The binder covers a patch of the target, a 3D domain-containing protein from Verrucomicrobiota, where a strand and several loops meet the helical C-terminal region. The patch offers aromatic and aliphatic side chains, bordered by polar groups and exposed backbone. The binder is a helical miniprotein of 73 residues that lays its third helix across this surface. All structures and binding effects described here are predictions, and none has been measured.

Target sequence: MNARKHLPTALSFLCAMGLACASASGEARTRFDGIRTTAYTYGADQNGSGNETRNALGKPLKTGKLQSAAADWSQWPVGTHFRVVETGQEYIVDDTGSALVGTNTIDLFKSSTQAMNRWGVRHVTIEIIEWGSPEKSLDILRDRTRVKHNREMVQKLEKVLAT

Starting binder: MKLSEEELDRLVERSYRQSKGQLSREELREAILYADEQGLTRSQIAIAFHMAFKFNNPQGVREIREAYRRRHA

A model of the two together, with the target as the first chain:
């Protein structure tokens, strides 16, 4: 009986190679070690939107079980759902800012200044639960290219996605 | 397969260059086909491989290599 030695097992492991195929069957998910993270809270300067309580999609910043995160969308596309392994907290990339574009830093939303300051700067392991959408990221950003860092993200996304 | 052959070939070549010799084109082709089968879009595959090689994900490299070896043993 050798059928089990094979394709099903191999399929389970391919998800870990940055493909981020998060199966409902509990297969290993892609992890990235040593990701620099910072924290932000309510404030116009921190999310680049000019709206203190809203993310870059114009929606309320998320608190609770799934929290907002800001990133360079050419690296972590909008909708990327990840977990910080060290804390178990889940985040969704739904924000961005000029200070993040061109860096590998992910900025984690915290609902208070105290929580933000307590987080500080940490290098963490993140686990990708589901990759976000480069297409949705481009669709949103292409309407905003008068702002330089949005234009930069479009250019980078187009380069990564070029065939 | 939802990827066209042209899209698959281009993804393989891009990922091969990004891998800097860590994986063969054949190993990458099977990994990309697996991702397509699992429902990732072309763009999600492109980003996932870009980020994996950018951050030098050695566990994922070993897993792709081992999966290929088992299939072709």
């Amino acid at each position: 009986m050798n059928a089990r030695k094979h394709l099903p097992t191999a399929l389970s492991f391919l998800c870990a190679m940055g493909l981020a195929c998060a199966s409902a069957s509990g297969e290993a998910r892609t992890r990235f070690d040593g990701i620099r993270t910072t924290a932000y809270t309510y404030g116009a300067d921190q999310n680049g939107s000019g709206n203190e309580t809203r993310n870059a999609l114009g929606k309320p910043l998320k608190t609770g079980k799934l929290q907002s995160a800001a990133a360079d969308w050419s690296q972590w596309p909008v909708g990327t759902h990840f977990r910080v392994v060290e804390t178990g907290q889940e985040y969704i990339v739904d924000d961005t800012g000029s200070a993040l574009v061109g860096t590998n830093t992910i900025d984690l939303f915290k609902s208070s200044t105290q929580a933000m300051n307590r987080w500080g700067v940490r290098h963490v392991t993140i686990e990708i639960i589901e990759w976000g959408s480069p297409e949705k990221s481009l669709d949103i950003l292409r309407d905003r290219t008068r702002v330089k860092h949005n234009r930069e993200m479009v250019q980078k996304l187009e380069k990564v996605l070029a065939t | 397969m939802k990827l066209s052959e042209e899209e698959l070939d281009r993804l393989v070549e891009r990922s091969y260059r990004q891998s800097k010799g860590q994986l063969s084109r054949e190993e990458l082709r099977e990994a990309i086909l697996y991702a397509d089968e699992q429902g990732l879009t072309r763009s999600q595959i492109a980003i996932a491989f870009h980020m994996a090689f950018k951050f030098n994900n050695p566990q994922g490299v070993r897993e792709i290599r081992e999966a290929y070896r088992r299939r072709h043993a």

Every swap is in the binder, and each step is compared with the working design, the best found up to that point.

## Step 1: R14A and L40F

Arg14, on the binder's first helix, hydrogen-bonds to the backbone of target Lys159, Val160 and Ala162 and rests against Val160. Binder Leu40 has no regular partner. The pair ranks far lower, with no reliable placement on the target. Alanine cannot supply those hydrogen bonds, a likely cost, though Phe40 may contribute.

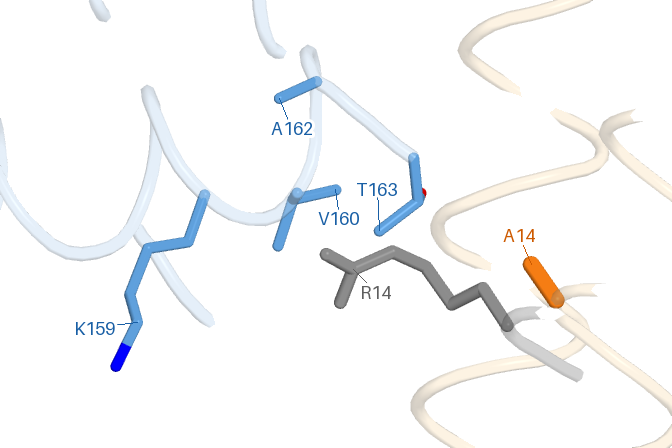
R14A near target Lys159, Val160, Ala162 and Thr163, with the old side chain gray, the new one orange and target residues blue. In every panel, a dashed line is a polar contact in that particular model; some don't hold up in repeat predictions, and the text doesn't count them.

## Step 2: E30W and A46G

Binder Glu30 makes no lasting contact, and Ala46 grazes target Val160 and Leu161. The calculation strongly disfavors the pair. Neither new residue engages the target, and the binder shifts, losing contacts with target Pro134 and Lys159. Glycine may loosen the third helix, but its effect cannot be separated from tryptophan's.

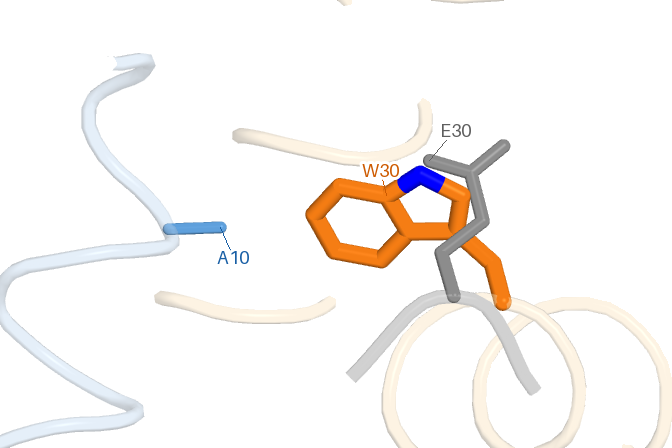
E30W with target Ala10.

## Step 3: A48F and F55G

Binder Ala48 sits against target Trp131, while Phe55 contacts target Phe32, Ile35, Trp76 and Asn104. The variant scores far below the working design, and no dependable complex emerges. Crowding at 48 and the loss of a hydrophobic side chain at 55 are both plausible causes.

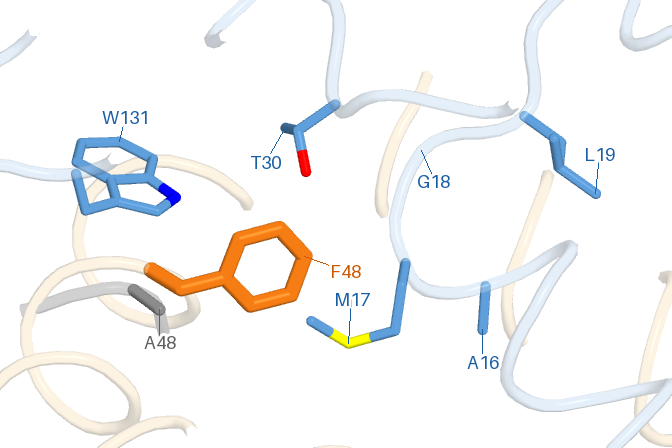
A48F with target residues including Thr30 and Trp131.

## Step 4: A48L

Here Ala48, the binder's small contact with target Trp131, changes alone. The predicted effect is negative. Leucine keeps Trp131 and reaches target Thr30, but the binder moves. A small side chain probably lets the helix sit closer to the tryptophan.

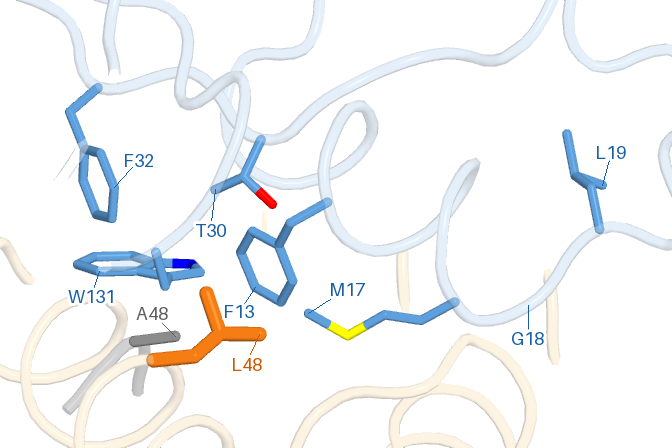
A48L with target residues including Thr30, Phe32 and Trp131.

## Step 5: S43K

Binder Ser43 nestles against target Pro134 and Leu161 and hydrogen-bonds to Glu135. Lysine ranks far lower, leaving the binding mode uncertain. Although its charge could complement the glutamate, the site is probably too tight for so long a side chain.

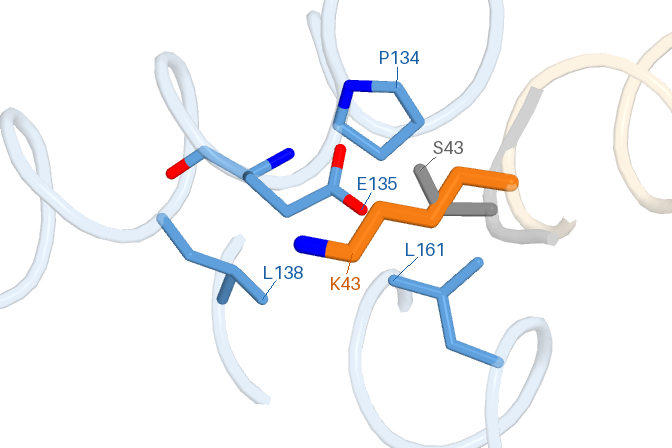
S43K laid onto the earlier pose, with target Pro134, Glu135, Leu138 and Leu161.

## Step 6: R14V and Q38R

Binder Arg14 bonds to the target's C-terminal backbone, whereas Gln38 has no consistent contact. The predicted effect is strongly negative, and the binder finds no convincing position. Valine, like alanine, has no side-chain hydrogen-bond donor, which again points toward position 14 without clearing Arg38.

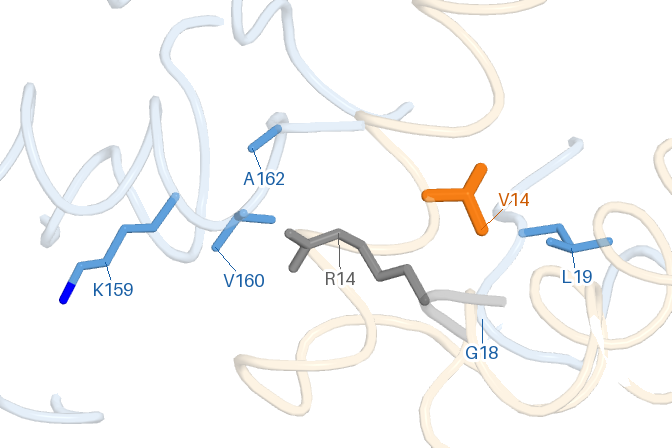
R14V laid onto the earlier pose, with target residues including Lys159, Val160 and Ala162.

## Step 7: E37P and A46L

Binder Glu37, in the second helix, has no stable partner, and Ala46 brushes target Val160 and Leu161. This pair scores below the working design. Leu46 meets Leu161, but the binder shifts and its Ile47 loses target Val160. Leucine may push the helix away, or proline may distort the fold.

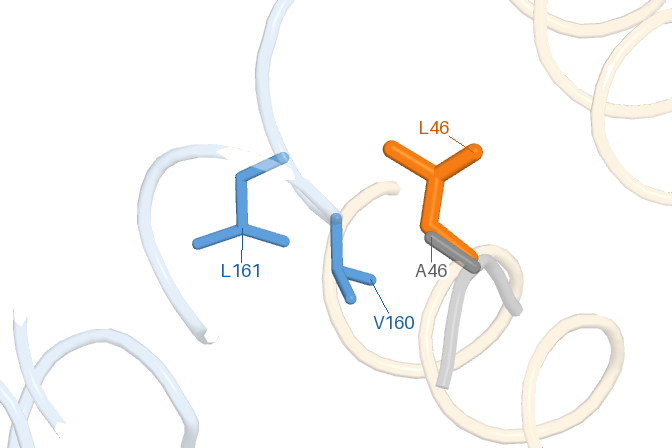
A46L with target Val160 and Leu161.

## Step 8: R14I and F53Y

The swaps replace binder Arg14, with its bonds to the target backbone, and Phe53, which has no sustained contact. The variant is heavily disfavored by the calculation and cannot be placed reliably. Hydrophobic bulk at 14 seems a poor substitute for hydrogen bonding, although Tyr53 is not tested separately.

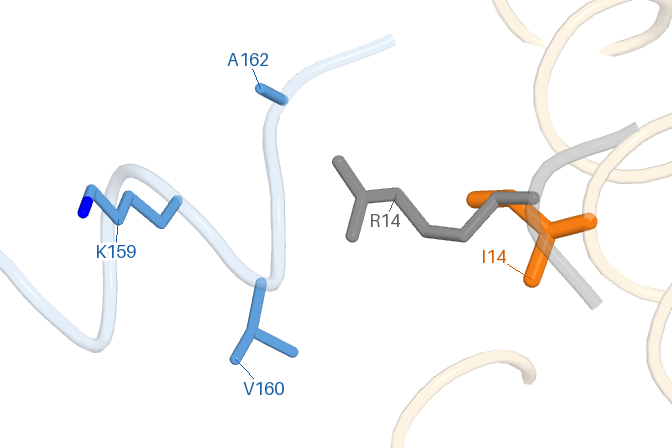
R14I laid onto the earlier pose, with target Lys159, Val160 and Ala162.

## Step 9: A46S and K54S

Binder Ala46 lies at the edge of target Val160 and Leu161, and Lys54 hydrogen-bonds to target Gln75 and Asn104. Together the serines rank far lower, with no trustworthy pose. Ser54 is probably too short to replace lysine's bonds, and Ser46 may also suit its nonpolar neighbors poorly.

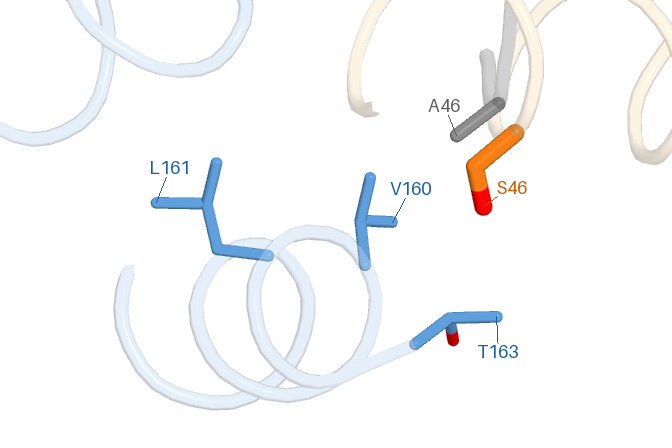
A46S with target Val160, Leu161 and Thr163.

## Step 10: K54D

Now binder Lys54, the partner of target Gln75 and Asn104, is swapped alone. The result scores far below the working design. Aspartate only skims Asn104, the binder shifts, and its Arg14 loses the bond to target Val160. This site appears to prefer a long hydrogen-bond donor to a short acid.

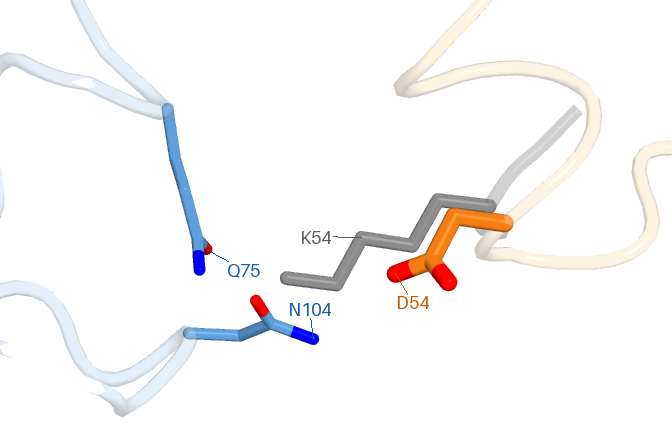
K54D with target Gln75 and Asn104.

## Step 11: S43G and I64F

Binder Ser43 touches target Pro134, Glu135 and Leu161, while Ile64, on the fourth helix, has no regular contact. The pair ranks higher and becomes the working design. The binder shifts, and Gly43 bonds to Glu135 through its own backbone, while Phe64 finds no steady partner. Glycine may ease a tight approach, but neither swap can be credited alone.

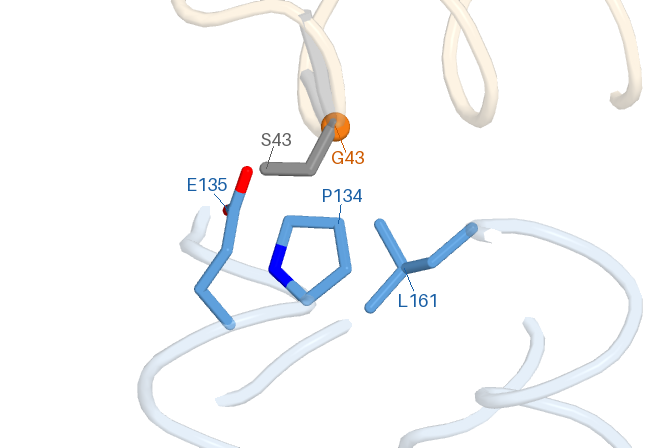
S43G with target Pro134, Glu135 and Leu161.

## Step 12: L11V and K54A

In the new working design, binder Leu11 rests on target Thr163, and Lys54 still bonds to target Gln75 and Asn104. The calculation disfavors the pair. Both shorter residues lose their contacts and the binder moves. This fits a need for lysine's reach, though Val11 may share the cost.

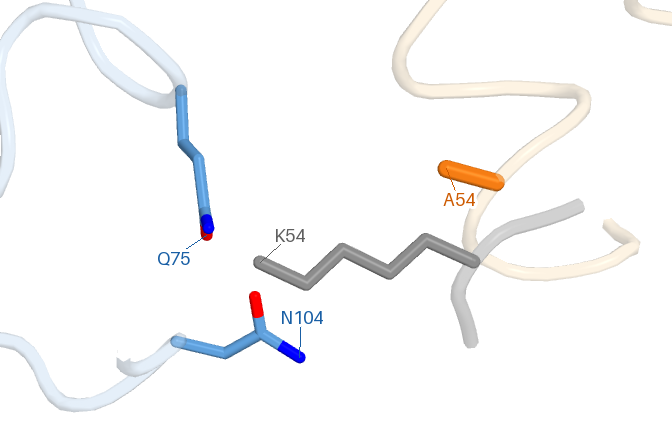
K54A with target Gln75 and Asn104.

## Step 13: R42F and A67I

Binder Arg42 hydrogen-bonds to target Thr163 and the backbone of Leu161, while Ala67 has no lasting contact. The predicted effect is strongly negative, with no well-defined complex. Phenylalanine cannot replace those bonds, a likely explanation, although Ile67 could also disturb the fold.

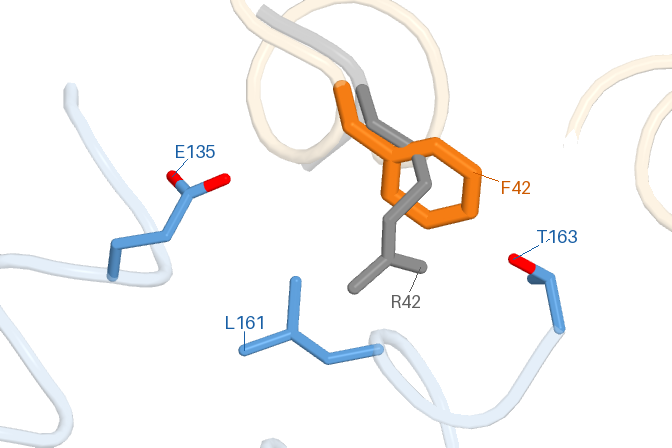
R42F laid onto the earlier pose, with target Glu135, Leu161 and Thr163.

## Step 14: L11M and F64M

Binder Leu11 contacts target Thr163, and Phe64 has no consistent partner. The variant scores about level with the working design and is not kept. Neither methionine holds a contact, while binder Glu63 meets target Ala28. Leucine's touch on Thr163 therefore looks dispensable.

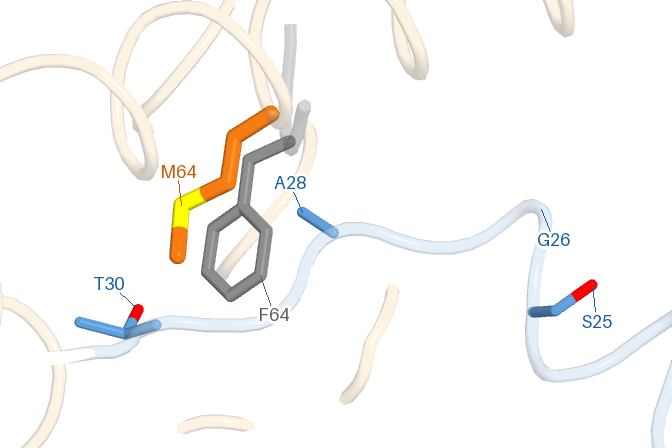
F64M with target Ser25, Gly26, Ala28 and Thr30.

## Step 15: G60T

Gly60, on the binder's fourth helix, only just reaches target Thr30. Threonine is favored by the calculation and joins the working design. It settles against Thr30, and binder Glu63 and Gln44 gain bonds to the backbone of target Arg29 and Gly132, respectively, though Gly43 loses its bond to target Glu135. The added side chain probably fills a gap beside the strand.

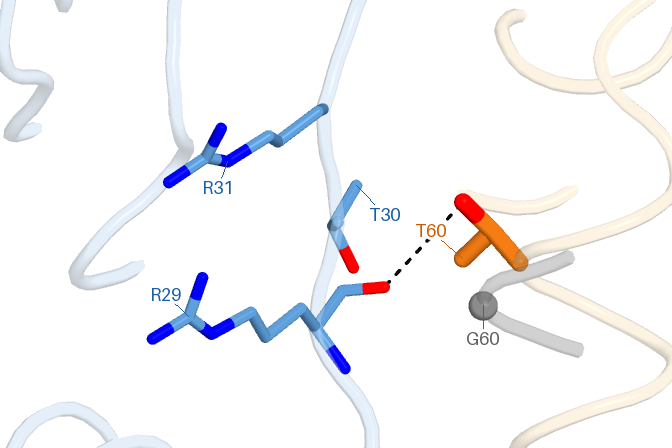
G60T with target Arg29, Thr30 and Arg31.

## Step 16: Q44I

Binder Gln44 lies against target Trp131 and bonds to the backbone of Trp131 and Gly132. The ranking is essentially unchanged, so glutamine stays. Isoleucine contacts target Trp131 and Pro134, while binder Ile47 and Met51 lose Trp131. New nonpolar contact and small adjustments elsewhere may offset the losses.

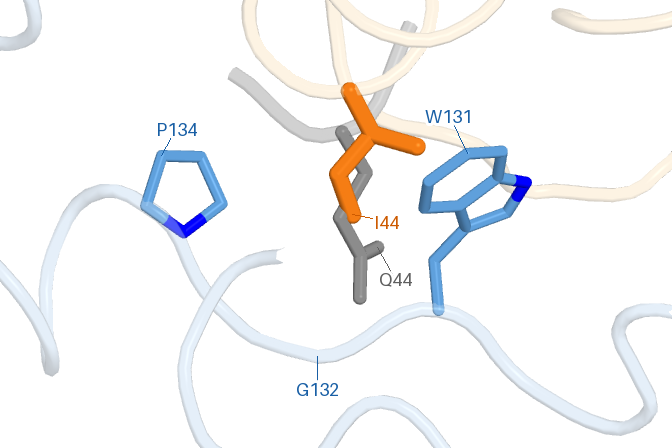
Q44I with target Trp131, Gly132 and Pro134.

## Step 17: R14K and F64W

Binder Arg14 bonds to the backbone of target Lys159 and Val160, and Phe64 now rests on target Ala28. The predicted effect is roughly neutral, and the pair is set aside. Lys14 keeps both bonds and adds one to target Ala162, while Trp64 merely brushes target Glu27 and Thr30. Another long, positive donor can apparently do arginine's job.

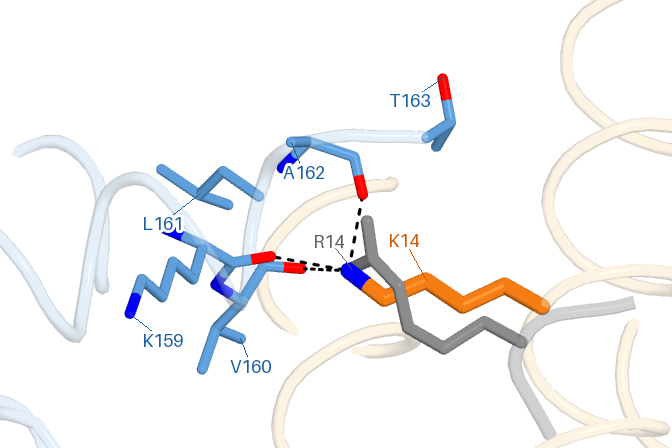
R14K with target Lys159 through Thr163.

## Step 18: F55I

Binder Phe55 spans target Phe32, Ile35, Trp76 and Asn104. Isoleucine ranks about the same and is not adopted. It retains only Phe32, which binder Asn57 now also touches. The ring's wider reach seems less important than its contacts suggest, perhaps because covering Phe32 is enough.

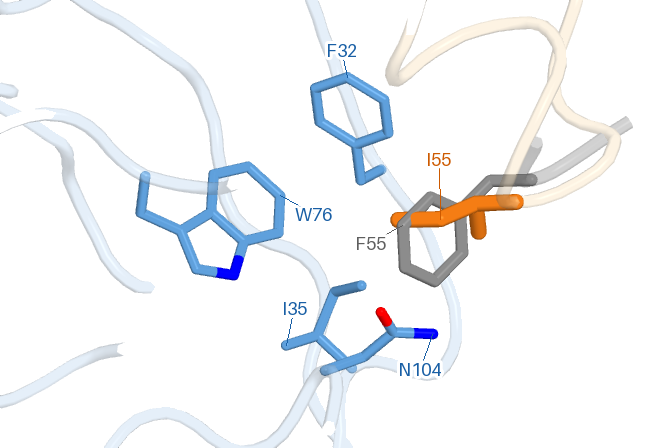
F55I with target Phe32, Ile35, Trp76 and Asn104.

## Step 19: R14K and A52L

Binder Arg14 holds the backbone of target Lys159 and Val160, and Ala52 scarcely touches target Phe32. The pair scores above the working design, and both swaps are kept. Lys14 bonds to the backbone of Lys159 and target Ala162, while Leu52 presses against Phe32. Since R14K appeared in a neutral pair earlier, the added hydrophobic contact is the likelier source of the gain, though A52L is never tested alone.

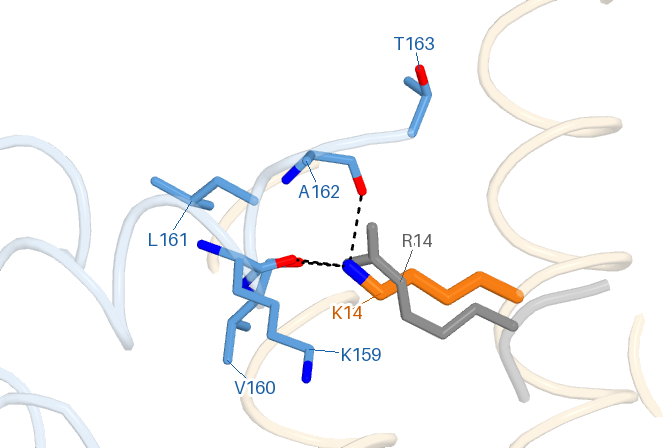
R14K in the variant carrying A52L, with target Lys159 through Thr163.

## The resulting design

The best design overall carries R14K, S43G, A52L, G60T and I64F. It ranks far higher than the start, and its interface is predicted with confidence.

Final binder: MKLSEEELDRLVEKSYRQSKGQLSREELREAILYADEQGLTRGQIAIAFHMLFKFNNPQTVREFREAYRRRHA

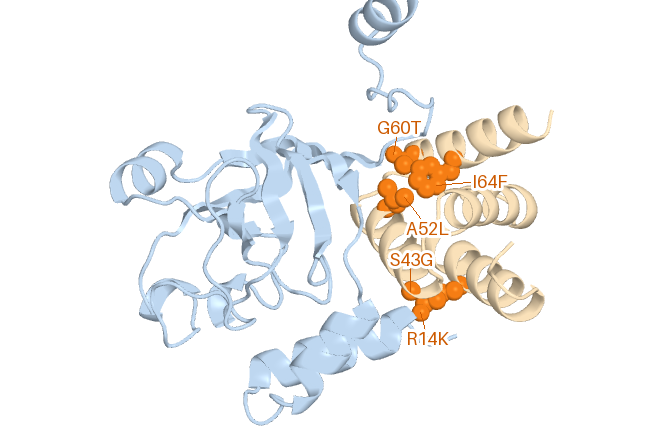
The final complex, with the target pale blue, the binder pale orange and the changed side chains as orange spheres.

## What this target wants

The predictions favor a hydrophobic face on the binder's third helix. Ile47, Ala48, Met51, Leu52 and Phe55 together cover target Phe32, Trp76, Trp131 and Val160. Ile47 and Met51 are never varied, so their importance is inferred from contacts alone. Position 55 tolerates isoleucine, and neighboring position 44 accepts either glutamine or isoleucine.

Around that face, the calculations prefer long, positive hydrogen-bond donors: lysine or arginine at binder position 14 and arginine at 42 for the target's C-terminal backbone, and lysine at 54 for target Gln75 and Asn104. Variants with short or nonpolar replacements at these positions all rank lower, although only K54D is tested alone.

Added bulk is favored where there seems to be room, as with binder Thr60 against target Thr30 and probably Leu52 against target Phe32. The predictions argue against it where the helix already sits close, so binder position 43 is best left as glycine or serine, 48 as alanine and, less certainly, 46 as alanine too.